Antibody variants against an ArsR/SmtB family metalloregulator

The binder covers a mostly helical surface, with adjoining loops and a short stretch of strand, on an ArsR/SmtB family metalloregulatory transcription factor from Pseudomonadota. All structures here are predicted, and every effect on binding is computed from them rather than measured.

Target sequence: MAENAAQAAAFLKALSHQGRLMILCHLSNGERSVGELEGLLDMRQAAVSQMLARLREEGFVTNRRDGKVIYYRLKDENVSQVIGLLYKLFCEGQPAG

Starting antibody Fv: VH: QVQLVQSGAEVKKPGSSVKVSCKASGYNATIKSMEWVRQAPGQGLEWMGIIYLKFGEIDYNQRFKGRVTITADESTSTAYMELSSLRSEDTAVYYCARPANREIDVMVLWGQGTLVTVSS VL: DIVMTQTPLSLSVTPGQPASISCRSSQSLLNDYGINHLHWYLQKPGQSPQLLIYEASNRLSGVPDRFSGSGSGTDFTLKISRVEAEDVGVYYCMQDLEFPLTFGQGTKLEIK

Co-folded model of the target and the binder:
Amino acid sequence: MAENAAQAAAFLKALSHQGRLMILCHLSNGERSVGELEGLLDMRQAAVSQMLARLREEGFVTNRRDGKVIYYRLKDENVSQVIGLLYKLFCEGQPAG
Amino acid sequence: QVQLVQSGAEVKKPGSSVKVSCKASGYNATIKSMEWVRQAPGQGLEWMGIIYLKFGEIDYNQRFKGRVTITADESTSTAYMELSSLRSEDTAVYYCARPANREIDVMVLWGQGTLVTVSS
Amino acid sequence: DIVMTQTPLSLSVTPGQPASISCRSSQSLLNDYGINHLHWYLQKPGQSPQLLIYEASNRLSGVPDRFSGSGSGTDFTLKISRVEAEDVGVYYCMQDLEFPLTFGQGTKLEIK
């Protein structure tokens, strides 16, 4: 019981960064390349890449390489379900980007 | 034509703080991002950090170890850089800079520079 | 931090003659989309830096065509085909692939 609560608390704490959370919200709609995320966030590659590296280190995303392009997606179904709920609560209804 | 106009030169004592302003004016003066770069006398350029107003994303050069704070006021199209715990080595010209447009996402527009002199 | 090394650190050039400045990075600046995150700035005496070349080879609008950039990965070159008096100042390469953004040491260009 206490071990499960500690895991849940760590998970929620890792989501406390606004820019990284917005990346996760965009990824809830499917796999995205770094270039797509740069456009969606309107931020420089260095900033987007740093946020993605942190998210991967923290276990929220995984990537795959397709030639020269790297695509990111949510790591697993548990992450997808949480981010999907957050997207519905906070991101749904935003102007289509 | 967007122009970046910085606050005037300052003379500061060691241990104090300085806050330099950078106001964007002219057509399309809205700030999306602003970067800060400094140059000590006779030395090269050193990047200090960037703020994106979207999401409030800020990244600092860790060389400054939390002594630098970058902020912006969108309503006045003004960005600020505050450097605390000043030392004589912080004597430099401080520049703000930003992209001119989204397609060329590098520092294109530069302020005129603000000389900050730290002396006892 | 990505280290940017410029050579030479100083140039003295007769007007009308070519000039060439090298910039090397401690790691590749080529991103996943084939874009080199390397840019060239000129700081004329008493002025703020100005962008000349972005993404290794693209000349900013209004920059004279005697300026050209080349190279990829870790090795980049800025060339001036015919140096003019207005070209005096300090030239910097800069990378924006990752934070912190870093500049080369600068190359001072003087007219003989």
């Amino acid at each position: 019981m206490a071990e499960n609560a500690a895991q849940a608390a760590a998970f929620l704490k890792a989501l406390s960064h606004q820019g990284r959370l917005m990346i996760l919200c965009h990824l809830s709609n499917g796999e995205r390349s770094v270039g797509e995320l740069e456009g969606l966030l309107d931020m420089r590659q260095a900033a987007v890449s740093q946020m993605l590296a942190r998210l991967r280190e923290e276990g929220f995303v995984t990537n795959r390489r397709d030639g020269k392009v790297i695509y990111y997606r949510l790591k697993d179904e548990n992450v997808s379900q949480v981010i999907g709920l957050l997207y519905k609560l906070f991101c749904e209804g935003q102007p289509a980007g | 034509q967007v122009q970046l106009v910085q606050s005037g030169a300052e003379v500061k004592k060691p241990g104090s703080s300085v806050k330099v302003s950078c106001k964007a004016s002219g057509y399309n003066a809205t700030i999306k991002s602003m970067e800060w770069v400094r140059q000590a006398p006779g030395q090269g350029l050193e990047w200090m950090g960037i703020i994106y107003l979207k999401f409030g994303e800020i990244d600092y050069n860790q060389r400054f170890k939390g002594r630098v704070t970058i902020t912006a006021d969108e309503s006045t199209s003004t960005a600020y850089m505050e450097l605390s715990s000043l030392r004589s080595e912080d004597t430099a010209v401080y520049y703000c800079a930003r992209p001119a447009n989204r397609e060329i996402d590098v520092m294109v527009l530069w302020g005129q520079g603000t000389l900050v002199t730290v002396s006892s | 931090d990505i280290v940017m090394t410029q050579t030479p650190l100083s140039l003295s050039v007769t007007p009308g003659q070519p000039a060439s400045i090298s910039c090397r990075s401690s790691q590749s600046l080529l991103n996943d989309y084939g874009i080199n995150h390397l840019h060239w700035y000129l700081q004329k005496p008493g002025q703020s830096p100005q962008l000349l070349i972005y993404e290794a080879s693209n000349r900013l609008s209004g920059v004279p065509d005697r300026f050209s950039g080349s190279g990829s990965g870790t090795d980049f070159t800025l060339k001036i085909s015919r140096v003019e008096a207005e070209d005096v100042g300090v030239y910097y390469c800069m990378q924006d692939l990752e934070f912190p953004l870093t500049f080369g040491q600068g190359t001072k260009l003087e007219i003989k």

Residues are numbered sequentially along each chain, not by an antibody scheme. Each mutant is built on the running best and compared with it.

The first mutant carries heavy-chain E57F in CDR-H2. The starting design has no reliable docked structure, so the glutamate's contacts are unknown. The edit is predicted to strengthen the interaction and is carried forward. The phenylalanine lies against target M43, A47, Q50 and M51, a largely nonpolar patch that probably suits an aromatic ring better than a charge.

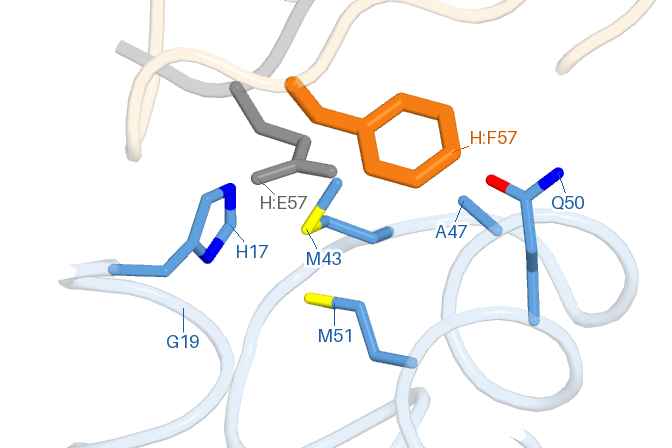
Heavy-chain E57F, with the old side chain gray, the new one orange and target residues, including M43, A47, Q50 and M51, blue. Only one of the repeated predictions is pictured each time, with dashes for its possible hydrogen bonds; the text goes by what most predictions agree on, which may be fewer bonds.

Heavy-chain F57L replaces the ring on that patch with a branched side chain. With leucine in place, modelled engagement is worse than for the running best, and F57 stays. No dependable binding arrangement emerges, suggesting that the patch needs the ring's size or flat face as well as its hydrophobicity.

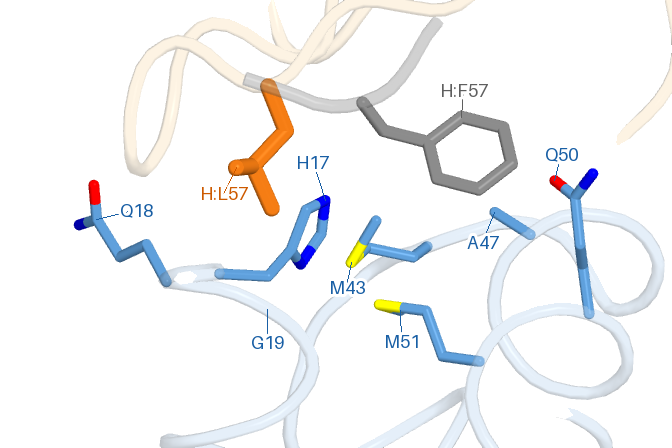
Heavy-chain F57L with target M43, A47, Q50 and M51.

Heavy-chain K32D reverses the charge of a CDR-H1 residue that forms a salt bridge with target D42. In silico, affinity is on par with the running best, and the edit is not kept. The aspartate makes no consistent contact, so this bridge appears dispensable, perhaps because heavy-chain R102 also pairs with D42.

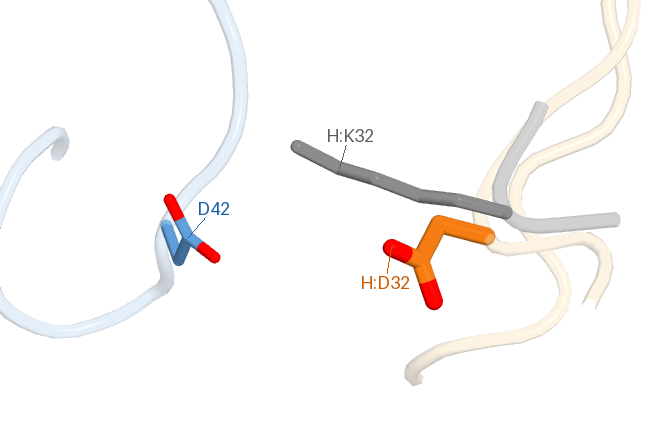
Heavy-chain K32D with target D42.

Heavy-chain D105E lengthens a CDR-H3 residue that makes a backbone hydrogen bond to target R44. The edit leaves the predicted interaction about the same and is set aside. The glutamate keeps that bond and rests against R44, while light-chain Y33 gains a hydrogen bond to the backbone of target G35. Its negative charge sits near target D42, however, which may offset these gains.

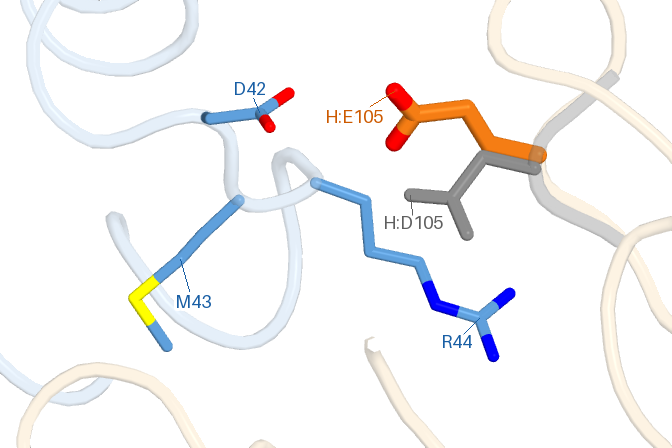
Heavy-chain D105E with target D42, M43 and R44.

Heavy-chain V106T introduces a hydroxyl at a CDR-H3 position that only grazes target R44. With threonine in place, the target is expected to be engaged about as well as by the running best, which keeps V106. The contact remains marginal, consistent with a position that contributes little directly.

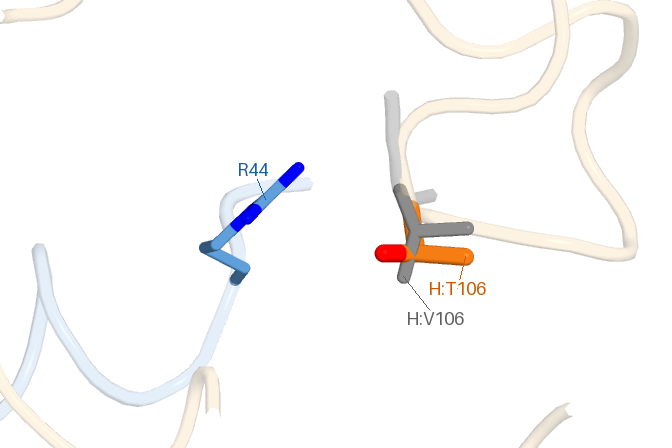
Heavy-chain V106T with target R44.

Heavy-chain G56Y adds a large ring in CDR-H2, where glycine just brushes target H17. Computed affinity is level with the running best, and glycine is retained. The tyrosine also scarcely reaches H17, so its bulk probably lies outside the interface.

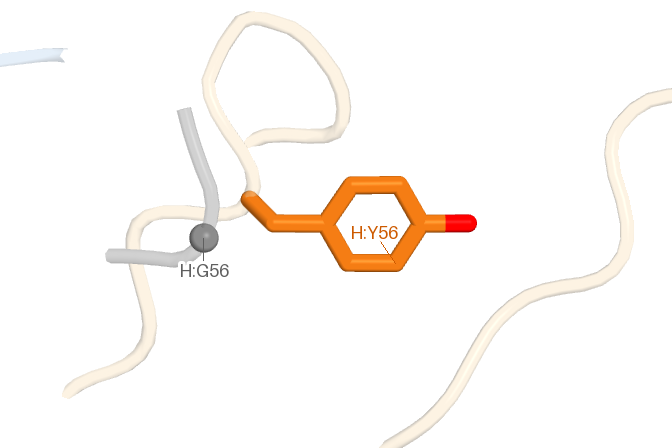
Heavy-chain G56Y, with no target residue close enough to be drawn.

Heavy-chain R102K/light-chain F99V alters a CDR-H3 arginine paired with target D42 and a CDR-L3 ring lying on target A46 and A47. Together the edits are predicted to weaken the interaction, and neither is kept. The complex can no longer be placed reliably. Lysine's shorter reach or valine's poorer coverage of the alanines could be responsible, but their effects cannot be separated.

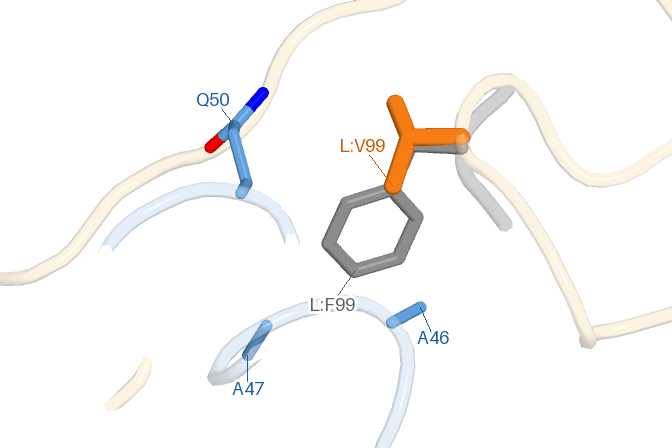
Light-chain F99V, laid onto the earlier design's pose, with target A46, A47 and Q50.

Heavy-chain Y52W enlarges a CDR-H2 residue that sits against target M43, R44 and A47 and hydrogen-bonds to the R44 backbone. With tryptophan in place, predicted engagement is worse, so Y52 stays. The mutant has no well-defined docking, plausibly because the indole cannot reproduce tyrosine's fit and hydroxyl bond.

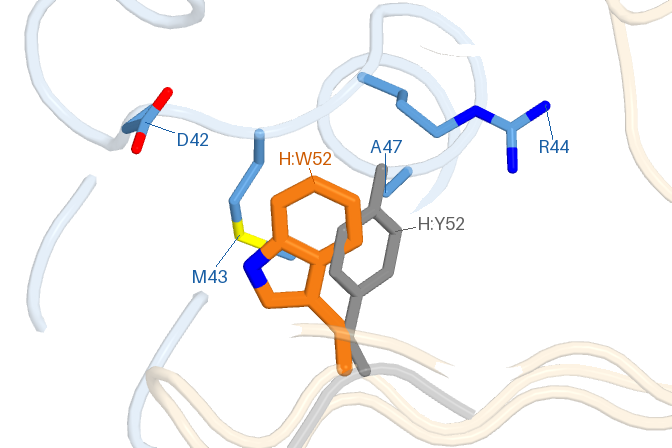
Heavy-chain Y52W with target D42, M43, R44 and A47.

Heavy-chain E35Y replaces a CDR-H1 glutamate that forms a salt bridge with target R44. In silico, affinity declines relative to the running best, and the edit is dropped. The tyrosine makes only glancing contact with R44, making the lost charge pair the likely cause.

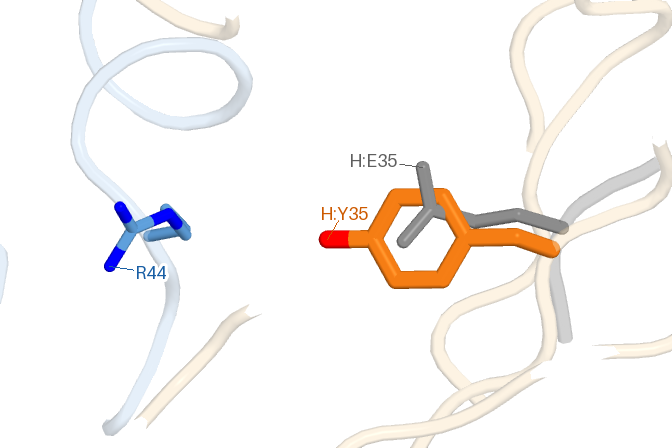
Heavy-chain E35Y with target R44.

Heavy-chain D105K/light-chain D32S removes two aspartates, the first bonded through its backbone to target R44 and the second, in CDR-L1, touching target V69. The pair strengthens the modelled interaction, and this mutant becomes the running best. K105 keeps the backbone bond, leans on R44 and forms a salt bridge with target D42, while S32 contacts target K68. Elsewhere, heavy-chain F55 and light-chain Y33 gain hydrogen bonds to the target backbone at G19 and G35, respectively, and heavy-chain R102 settles against D42. A complementary charge beside D42 is a plausible explanation, although the serine may also contribute.

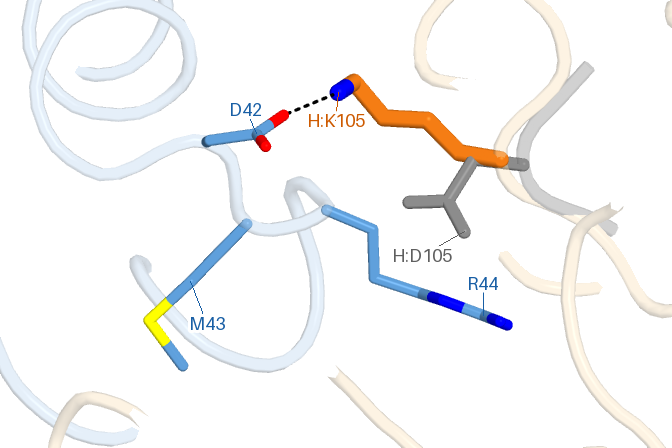
Heavy-chain D105K with target D42, M43 and R44.

Light-chain F99W enlarges the ring that covers target A46 and A47. With this edit in place, predicted engagement is far worse than for the running best, and F99 stays. No trustworthy arrangement is found. The small alanines probably bring the target helix too close to accommodate an indole.

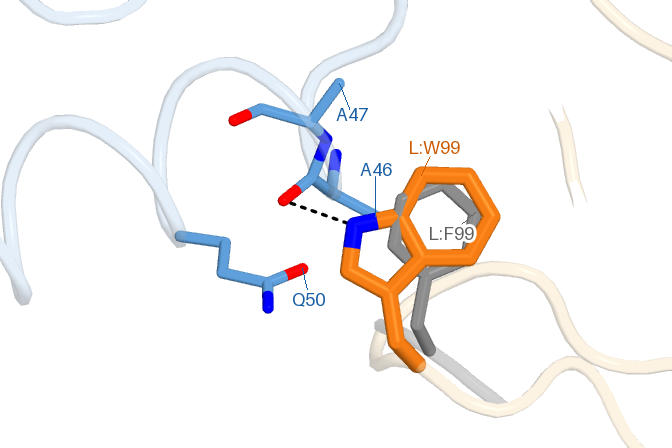
Light-chain F99W with target A46, A47 and Q50.

Light-chain L97V shortens a CDR-L3 residue that lightly touches target Q45 and A46. Computed affinity is on par with the running best, which keeps leucine. The valine makes a backbone hydrogen bond to Q45 without evident benefit, suggesting that either side chain is tolerated.

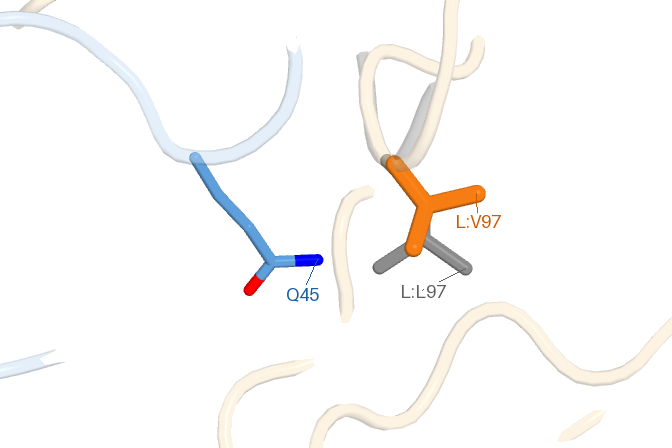
Light-chain L97V with target Q45.

Heavy-chain D59Y/K105E changes a CDR-H2 aspartate hydrogen-bonded to target Q50 and the lysine that engages target D42 and R44. The combination weakens the predicted interaction and is discarded. Y59 touches Q50 without the hydrogen bond, and E105 keeps the backbone bond to R44 but places like charges together at D42. Trading attraction for repulsion probably costs something, though the lost bond to Q50 may matter too.

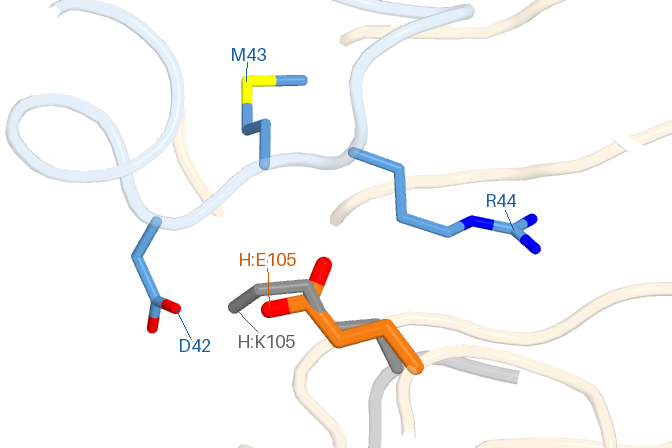
Heavy-chain K105E with target D42, M43 and R44.

Heavy-chain E35D/F55P shortens the acid paired with target R44 and replaces a CDR-H2 phenylalanine that contacts target Q18, G19, M22, L41 and M43. With both in place, modelled engagement roughly matches the running best, and neither is carried forward. D35 preserves the salt bridge, and P55 retains the backbone bond with G19 and contact with G19, M22 and M43. Heavy-chain G56 loses a backbone hydrogen bond to target H17, and light-chain D96 loses a salt bridge with R44. The aromatic ring may be unnecessary, although the two edits could mask each other.

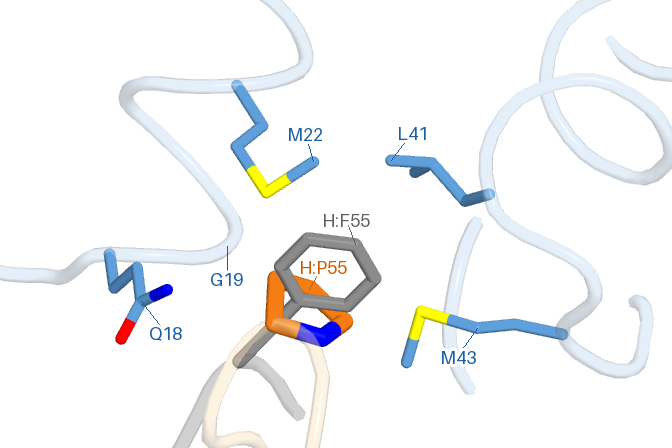
Heavy-chain F55P with target Q18, G19, M22, L41 and M43.

Heavy-chain K105Y/light-chain F99V replaces the lysine bridging to target D42 and the ring on target A46 and A47. In silico, affinity falls far below the running best, and both edits are dropped. The mutant docks too uncertainly for contacts to be assigned. Losing a charge pair and nonpolar packing together could explain this, but neither edit is tested alone.

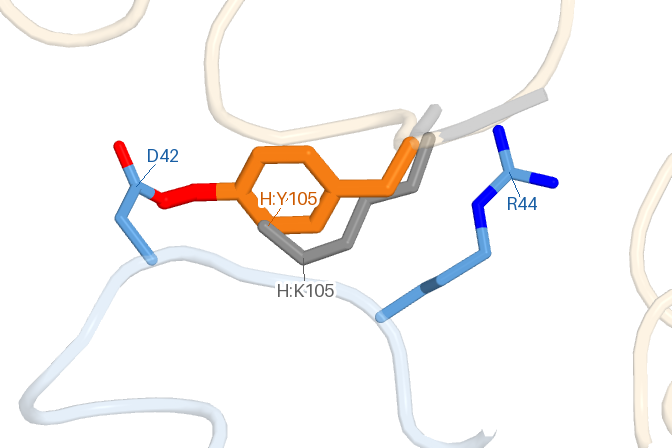
Heavy-chain K105Y with target D42 and R44.

Heavy-chain F55E puts an acid in place of the ring that spans target Q18, G19, M22, L41 and M43. The edit is predicted to strengthen the interaction greatly and is carried forward. E55 keeps the backbone-to-backbone bond with G19 and still lies against G19, M22 and M43. Heavy-chain K54 gains a backbone hydrogen bond to Q18, while heavy-chain K32 bonds to the L41 backbone and rests on target D42. The glutamate forms no salt bridge with the target, so its own contacts do not explain the gain. It may let neighbouring residues seat more closely than a bulky ring or rigid proline allows.

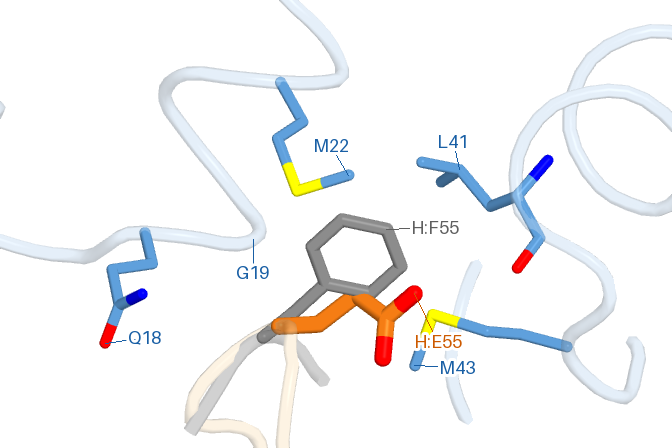
Heavy-chain F55E with target Q18, G19, M22, L41 and M43.

The best design overall combines heavy-chain F55E/E57F/D105K with light-chain D32S. Its interface is modelled with confidence, and its predicted binding is far better than that of the starting design.

Final sequence: VH: QVQLVQSGAEVKKPGSSVKVSCKASGYNATIKSMEWVRQAPGQGLEWMGIIYLKEGFIDYNQRFKGRVTITADESTSTAYMELSSLRSEDTAVYYCARPANREIKVMVLWGQGTLVTVSS VL: DIVMTQTPLSLSVTPGQPASISCRSSQSLLNSYGINHLHWYLQKPGQSPQLLIYEASNRLSGVPDRFSGSGSGTDFTLKISRVEAEDVGVYYCMQDLEFPLTFGQGTKLEIK

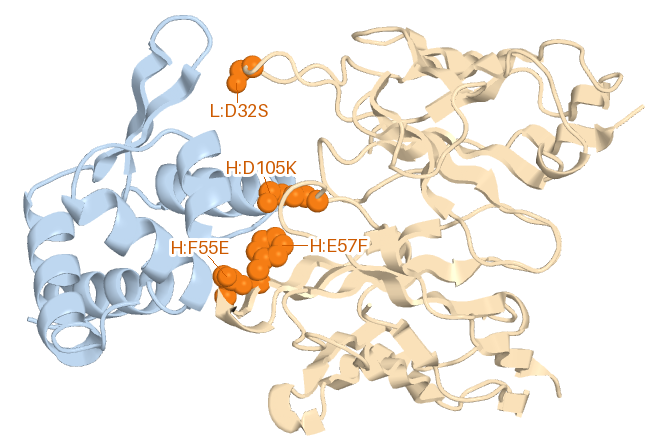
The final complex, with the target pale blue, the binder pale orange and side chains that differ from the start as orange spheres.

For this target, the predictions favor closely fitted aromatic residues around target M43, A46 and A47: tyrosine at heavy-chain 52 and phenylalanine at heavy-chain 57 and light-chain 99. They also favor complementary charges, with heavy-chain E35 and light-chain D96 facing target R44, and heavy-chain R102 and K105 facing target D42. Of these four, only E35 is supported by an edit made alone. Glutamate is preferred at heavy-chain 55, within a CDR-H2 stretch whose backbone bonds to target H17, Q18 and G19. Heavy-chain 32, 56 and 106 and light-chain 97 tolerate the substitutions tried. The predictions disfavor tryptophan at heavy-chain 52 or light-chain 99, a nonaromatic residue at heavy-chain 57 and loss of the acid at heavy-chain 35. Less certainly, since the evidence comes from paired edits, they also argue against shrinking light-chain F99 or giving up the positive charge at heavy-chain 105.